# Remodeling a helical minibinder against a ferritin-like protein

The binder covered a largely helical surface of a ferritin-like domain-containing protein from Rhizobiaceae, where a strip of leucines and valines ran between charged and polar side chains.

Target sequence: MAHTQDHFANWLRDAHGLEEQAVTMLAAQARRIENYPLLKARIEEHLAETKGHVQALQSLLDKLPNGRTSILKDVTGRLSATLQGLGGALTHDEVVKGAMAAYAFEHVEIATYRVLIAAADELGEVEAKAVFEDILADEVAMASWLEENLDDTTRLFLMRDERELQAKR

Starting binder, 77 residues: SLIEQLESQIEKNNDPDFLGDLKDVIEFKIEILEYLREDIKDDIESEDDKKLLAETEATIAEFEEMLAIVKAAQAAQ

Computed backbone of the complex, before any changes:
């Protein structure tokens, strides 16, 4: 159980970092999207959900040895990479690439929470398992929504671009 | 330092969208740090807890300075 507990703790810390990354990505998308109102609204909704996920994971981390130190390290240790990522220019197809990135990122999160649920179950961590299941439902719903709406987002981009309208976002 | 890194990035990219995104990132990180500060205060017992609290408070001050720098850059637009 000592090795299992160590993996669980590491994966929980990883999930916290992933959710912070998601907040950064979703907040930028929500700010930048101008001509894709259905996508913008769903991203805004999921941004609020994702901030809630960060809070839920912090409550779980509080119960772990060094969990508070991990939170501090996450906040400070990711800033340089975040600054560089925000400084990167997106191409003329920003909205399409952003939706693609969001869709892919949701599947990284889905995999992460399925792994955490299995580990929590092995450890008898009933409260943590319930938290991960609630988060997983949000991630699956967002992934499903993006899957169902990528086609329309792409077609709207192509239409706006062909008509020489602002299509980038 | 983080402040030097921030200033360098703003010098390279003074776009309003970048500055807006950067402000949002710093504000959310401050929210996390404020949660952490209050959480440590509620359960402080050891010298390690006191050290972590002091480090967290210093980090908040640094991020608040960074936020002020970003806001100044936005106002200069």
């Amino acid at each position: 159980m000592a090795h299992t507990q160590d993996h669980f703790a590491n994966w929980l810390r990883d999930a916290h970092g992933l959710e912070e990354q998601a907040v950064t990505m979703l907040a930028a998308q929500a700010r930048r999207i101008e001509n894709y109102p259905l996508l913008k609204a769903r991203i805004e909704e999921h941004l609020a959900e994702t901030k809630g996920h960060v809070q839920a994971l912090q409550s779980l981390l509080d119960k772990l040895p060094n969990g508070r130190t991990s939170i501090l390290k996450d906040v400070t240790g990711r800033l340089s990479a975040t600054l560089q990522g925000l400084g990167g220019a997106l191409t003329h197809d920003e909205v399409v690439k952003g939706a693609m990135a969001a869709y892919a990122f949701e599947h990284v999160e889905i995999a992460t929470y399925r792994v955490l649920i299995a580990a929590a179950d092995e450890l008898g961590e009933v409260e943590a398992k319930a938290v991960f299941e609630d988060i997983l439902a949000d991630e699956v719903a967002m992934a499903s929504w993006l899957e169902e709406n990528l086609d329309d987002t792409t077609r709207l981009f192509l239409m706006r671009d062909e008509r020489e309208l602002q299509a980038k976002r | 330092s983080l402040i030097e890194q921030l200033e360098s990035q703003i010098e390279k990219n003074n776009d309003p969208d970048f500055l807006g995104d950067l402000k949002d990132v710093i504000e959310f990180k401050i929210e996390i740090l404020e949660y952490l500060r209050e959480d440590i205060k509620d359960d402080i017992e050891s010298e390690d807890d006191k050290k972590l609290l002091a480090e967290t408070e210093a980090t908040i001050a640094e991020f608040e300075e960074m936020l002020a720098i970003v806001k100044a850059a936005q106002a200069a637009q």

The binder's second helix made most of the contacts, reaching from target Arg31 to target Arg68, with the first and third helices alongside. All structures and binding effects here were computed, and none was tested experimentally.

Each step altered the template, meaning the best design so far. Residues belong to the binder unless identified as the target's.

## Step 1: Phe18 to Met, Asp39 to Ser

With Phe18 to Met and Asp39 to Ser, the complex was predicted to form far less readily. At opposite ends of helix 2, Phe18 had rested on target Leu86 and Gly87, and Asp39 had paired with target Arg68. The variant could not be placed reliably, leaving the cause unclear.

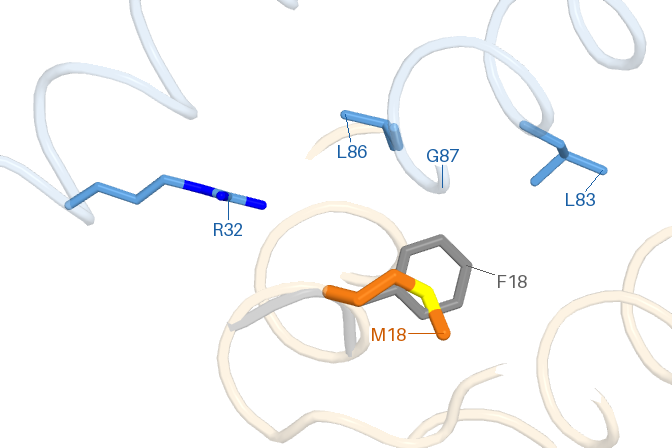
Phe18 (gray) to Met (orange), overlaid on the template's pose, with target Arg32, Leu83, Leu86 and Gly87 in blue. Each close-up shows one of several predicted models, with close polar atoms joined by dashes; the discussion ignores those that don't recur across predictions.

## Step 2: Leu52 to Arg, Phe63 to Tyr

The variant carrying Leu52 to Arg and Phe63 to Tyr was expected to associate far less readily. On helix 3, position 52 traded packing against target Arg68 for a hydrogen bond to target Thr69. Tyr63 still met target Thr76 and Leu79, where its hydroxyl may have been costly to bury.

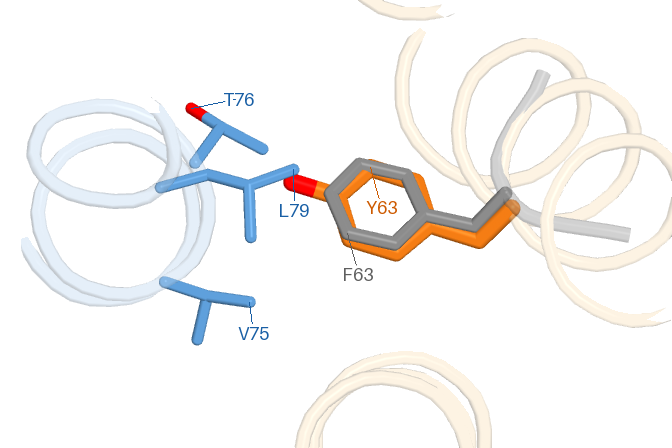
Phe63 to Tyr beside target Val75, Thr76 and Leu79.

## Step 3: Phe18 to Ser, Asp43 to Ala

With Phe18 to Ser and Asp43 to Ala, the binder was predicted to bind far less avidly. Ser18 made no lasting contact, Ala43 touched target Ile71 instead of pairing with target Arg68, and the binder sat differently. Both ends of helix 2 had plausibly loosened.

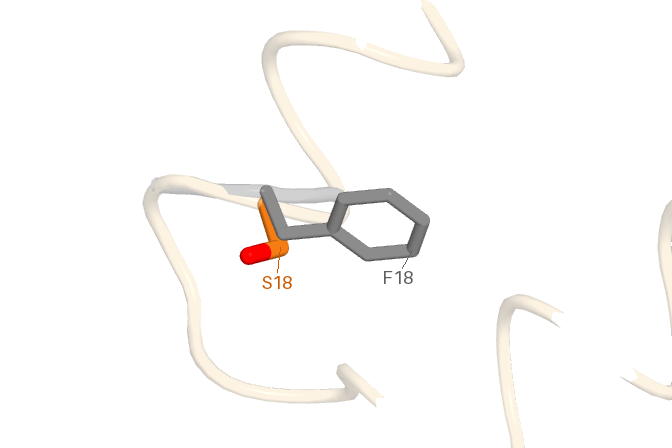
Phe18 to Ser, with the template overlaid on the new pose.

## Step 4: Gly20 to Arg, Leu36 to Asp

After Gly20 to Arg and Leu36 to Asp, the modeled complex formed far less readily. Gly20's backbone had bonded to target Arg31, and Leu36 had lain against target Arg68 and Leu72. Now Arg20 approached target Arg31 and Asp36 approached target Asp62, suggesting charge repulsion at both sites. The starting design remained the template.

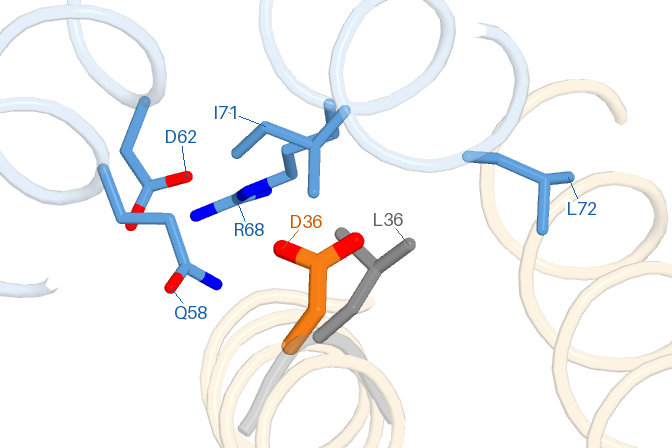
Leu36 to Asp among target Asp62, Arg68, Ile71 and Leu72.

## Step 5: Gln5 to Ile, Tyr35 to Arg

The variant with Gln5 to Ile and Tyr35 to Arg was predicted to associate more readily, and became the template. On helix 1, position 5 exchanged a hydrogen bond to target Ser80 for nonpolar contact with target Leu83. On helix 2, Tyr35 had bonded to target Asp62, whereas Arg35 bonded to target Gln55 and Ser59. Either the added packing or arginine's flexible reach could have helped.

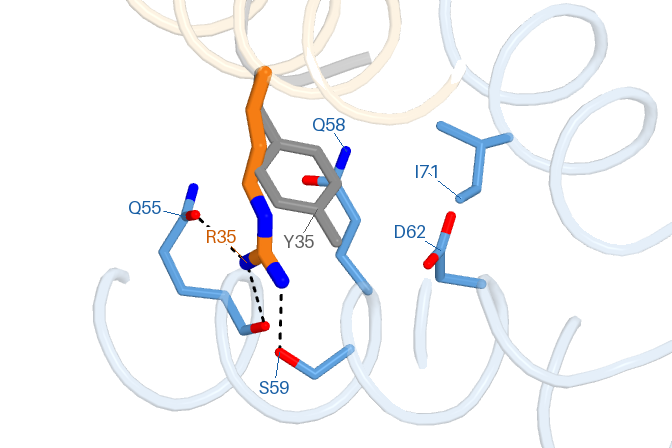
Tyr35 to Arg near target Gln55, Gln58, Ser59 and Asp62.

## Step 6: Ile32 to Lys, Ile40 to Pro

Given Ile32 to Lys and Ile40 to Pro, the binder was expected to bind far less avidly. Lys32 kept isoleucine's packing against target Glu20, Val54 and Val75, adding a salt bridge to that glutamate and hydrogen bonds to target His16 and Gln58. Burying a charge may have outweighed these gains. Position 40 only grazed target Arg68 throughout, but proline could have strained helix 2.

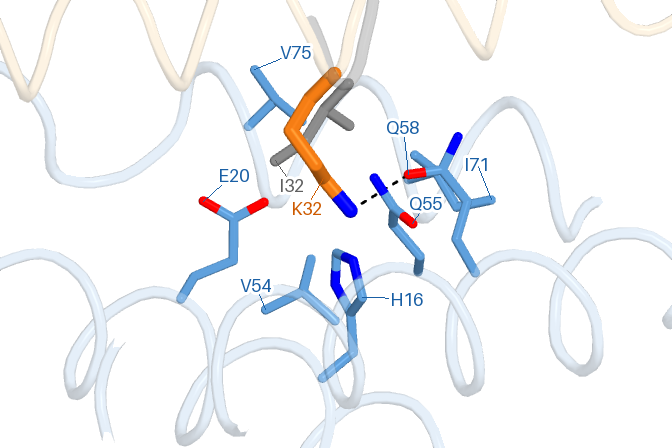
Ile32 to Lys among target His16, Glu20, Val54, Gln58 and Val75.

## Step 7: Glu11 to Ala, Asp39 to Ser

Following Glu11 to Ala and Asp39 to Ser, the complex was predicted to form about as readily, and neither replacement was kept. Position 11 had no stable contact in either form. Ser39 replaced a like-charge encounter with target Asp62 with a hydrogen bond, but Arg35 lost its bonds to target Gln55 and Ser59, perhaps canceling the benefit.

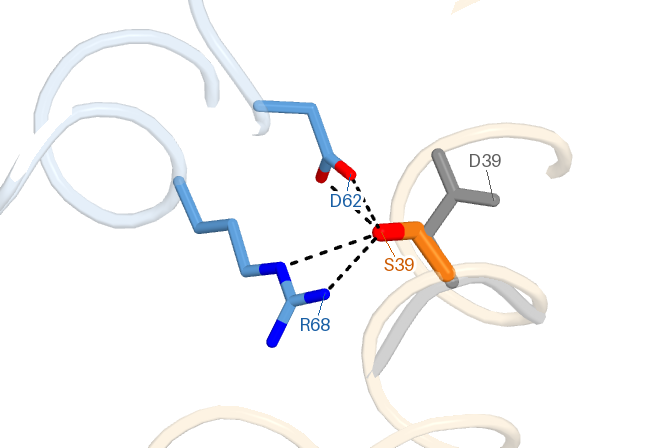
Asp39 to Ser beside target Asp62 and Arg68.

## Step 8: Lys29 to Ala, Asp39 to Ser

The variant combining Lys29 to Ala and Asp39 to Ser associated far less readily in the prediction. Midway along helix 2, Lys29 had paired with target Glu20 and bonded to the backbone of target Val75. Alanine kept only the contact with target Leu79, the binder shifted, and Ser39 left target Arg68. Since step 7 had tolerated Ser39, the missing lysine was the likelier cause.

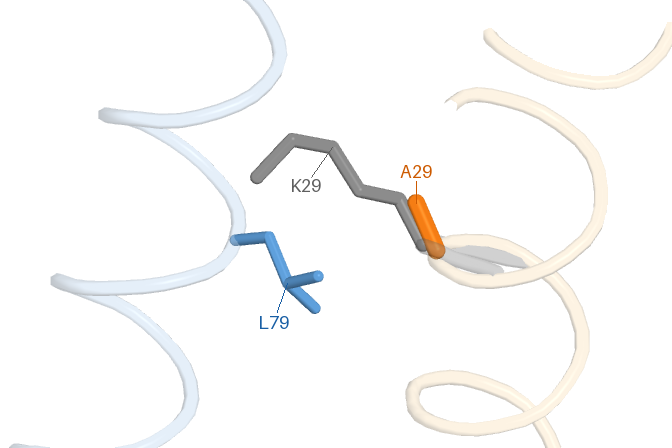
Lys29 to Ala near target Leu79, with the template overlaid on the new pose.

## Step 9: Leu22 to Ile, Phe28 to Ser

With Leu22 to Ile and Phe28 to Ser, predicted binding was far less avid. Ile22 settled against target Leu86, which leucine had only brushed. Ser28, however, lost the ring's contacts with target Val23, Lys51 and Val54, probably leaving that patch uncovered.

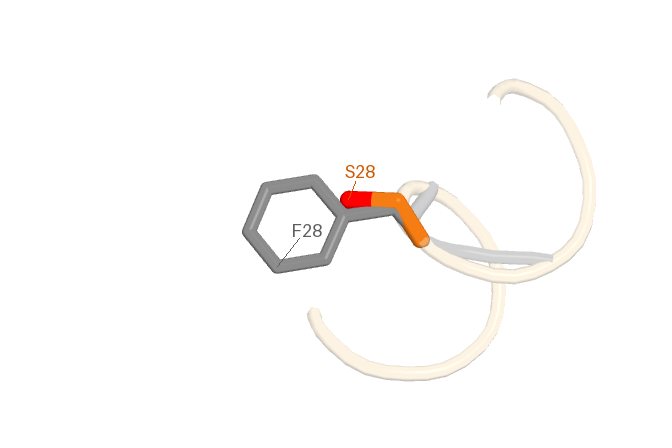
Phe28 to Ser, with the template overlaid on the new pose.

## Step 10: Arg35 to Gln, Phe63 to Ile

After Arg35 to Gln and Phe63 to Ile, the complex was expected to form far less readily. Arg35 had bonded to target Gln55 and Ser59, while Phe63 had covered target Val75, Thr76 and Leu79. Both replacements were smaller, but no trustworthy pose emerged to explain their effect.

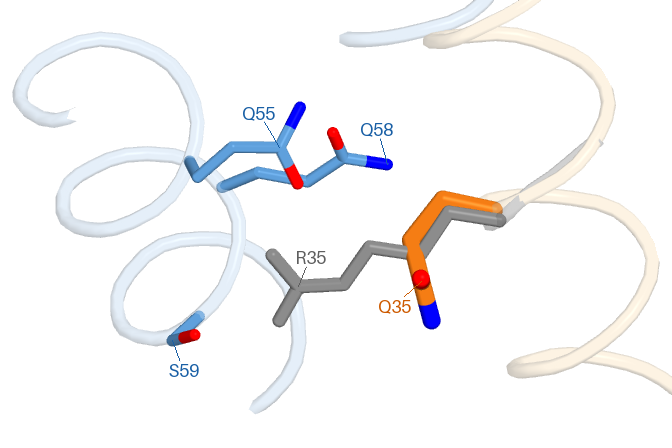
Arg35 to Gln, overlaid on the template's pose, near target Gln55, Gln58 and Ser59.

## Step 11: Arg35 to Ser, Ile40 to Gln

The variant bearing Arg35 to Ser and Ile40 to Gln was predicted to associate far less readily. Ser35 only skimmed target Gln55 and Gln58, apparently too short to make arginine's hydrogen bonds. Position 40 stayed at the fringe of target Arg68, though it could also have contributed.

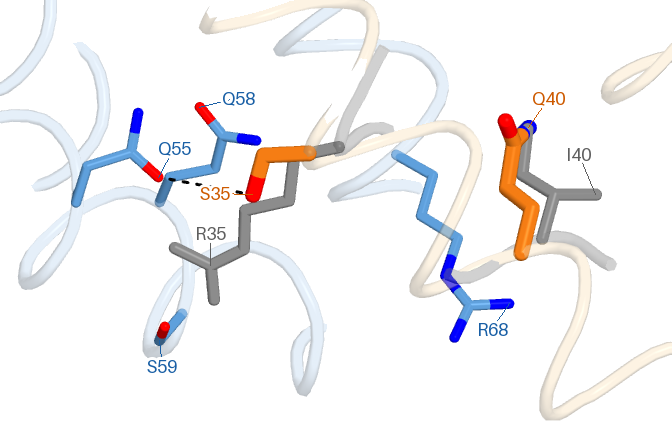
Arg35 to Ser and Ile40 to Gln with target Gln55, Gln58, Ser59 and Arg68.

## Step 12: Leu22 to Tyr, Asp43 to Gln

With Leu22 to Tyr and Asp43 to Gln, the binder was expected to bind far less avidly. Leu22 had lightly touched target Leu83 and Leu86, and Asp43 had paired with target Arg68. Added bulk or lost charge might have mattered, but the modeled placement was too uncertain to tell.

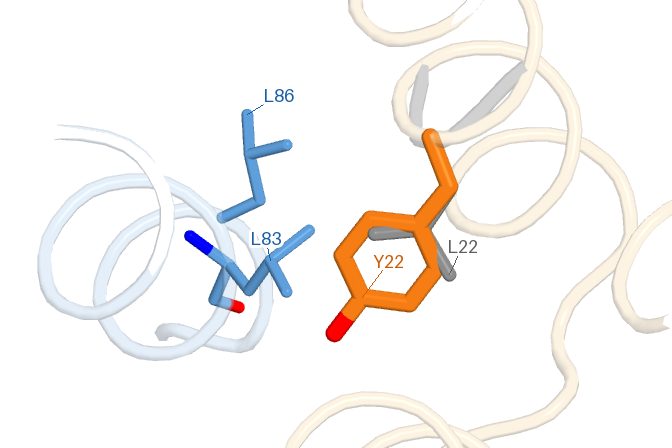
Leu22 to Tyr, overlaid on the template's pose, beside target Leu83 and Leu86.

## Step 13: Leu2 to Val, Ile32 to Arg

Following Leu2 to Val and Ile32 to Arg, the modeled complex formed far less readily. Val2 retained contact with target Leu79 but lost target Ser80. Arg32 gained a salt bridge to target Glu20, while Asp21 lost one to target Arg32. As with lysine, a charge beside target Val54 and Val75 may have been unwelcome.

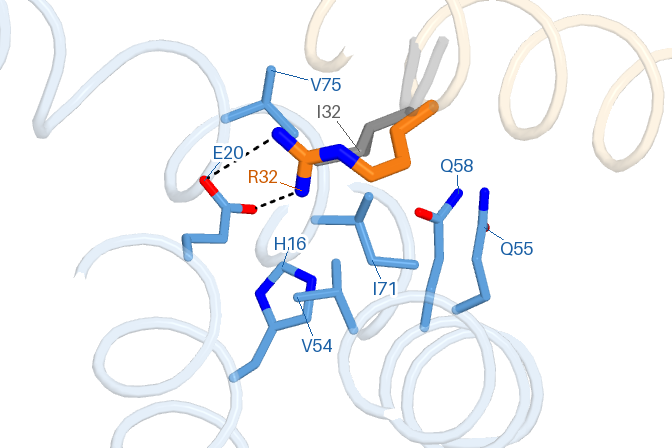
Ile32 to Arg among target Glu20, Val54, Gln58 and Val75.

## Step 14: Gln9 to Arg, Asp17 to Leu

The variant with Gln9 to Arg and Asp17 to Leu was predicted to associate more readily, and replaced the step 5 template. On helix 1, Gln9 had leaned on target Leu83, whereas Arg9 bonded to the backbone of target Leu83, Gln84 and Leu86. A target helix ended there, and its exposed carbonyls plausibly suited arginine. Leu17 gave up a salt bridge to target Arg169 but still lay against target Arg31 and Arg32. Neither replacement was tested alone.

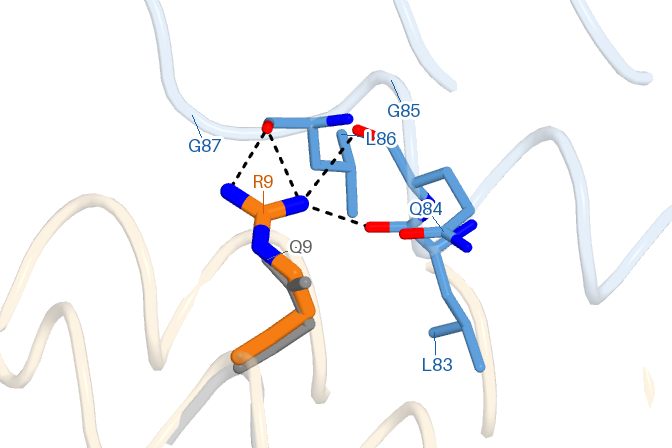
Gln9 to Arg beside target Leu83 through Gly87.

## Step 15: Asp39 to Ser, Glu55 to Val

With Asp39 to Ser and Glu55 to Val, the binder was predicted to bind less avidly, so the template stood. Ser39 bonded to target Asp62 and Arg68, and Val55 on helix 3 pressed against target Leu72, which glutamate had scarcely reached. Meanwhile, Leu33 lost that leucine and Arg35 lost some hydrogen bonds, possibly outweighing the gains.

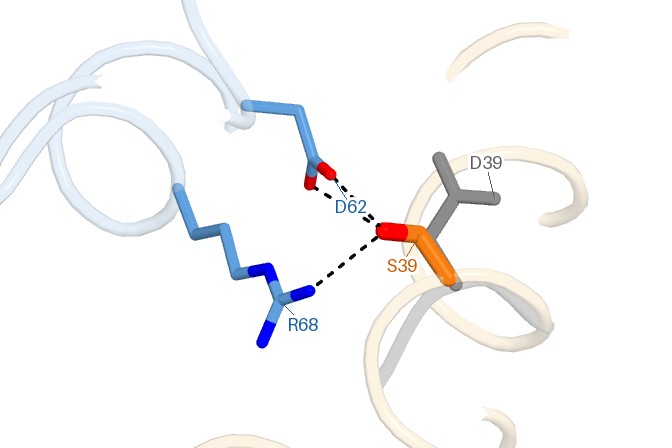
Asp39 to Ser with target Asp62 and Arg68.

## The resulting design

The best design came from step 14 and carried Gln5 to Ile, Gln9 to Arg, Asp17 to Leu and Tyr35 to Arg. It was predicted to bind far better than the starting binder, with a confidently modeled interface.

Final sequence: SLIEILESRIEKNNDPLFLGDLKDVIEFKIEILERLREDIKDDIESEDDKKLLAETEATIAEFEEMLAIVKAAQAAQ

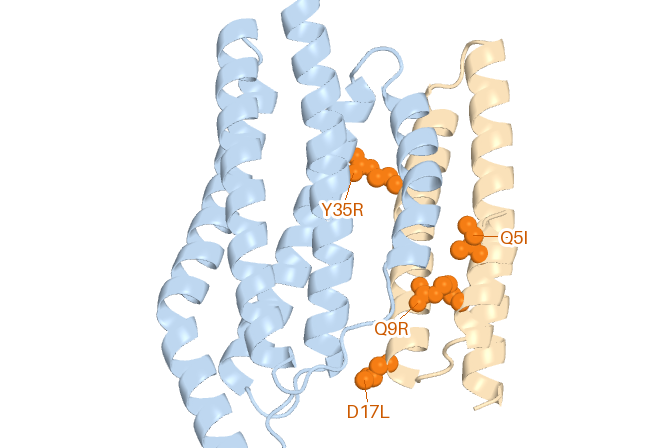
The final complex, with the target pale blue, the binder pale orange and the replaced side chains as orange spheres.

## What the target wanted from a binder

The predictions favored a nonpolar core: Phe18 on target Leu86, Phe28 and Ile32 around target Val54, Leu36 on target Leu72, Phe63 on target Leu79, and Ile5 on target Leu83. They also favored complementary charges, with Lys29 facing target Glu20, Asp21 and Asp24 facing target Arg31, and Asp43 facing target Arg68. Long hydrogen-bond donors suited the edges, where Arg9 met the backbone around target Gln84 and Arg35 reached target Gln55 and Ser59.

The predictions disfavored designs that shrank positions 18, 28, 29 or 35, charged positions 32 or 36, brought arginine against target Arg31, or put proline in helix 2. Because replacements came in pairs, these individual preferences remained inferences. A new salt bridge or hydrogen bond did not by itself ensure better predicted binding, and the favored designs added contacts while leaving the core intact.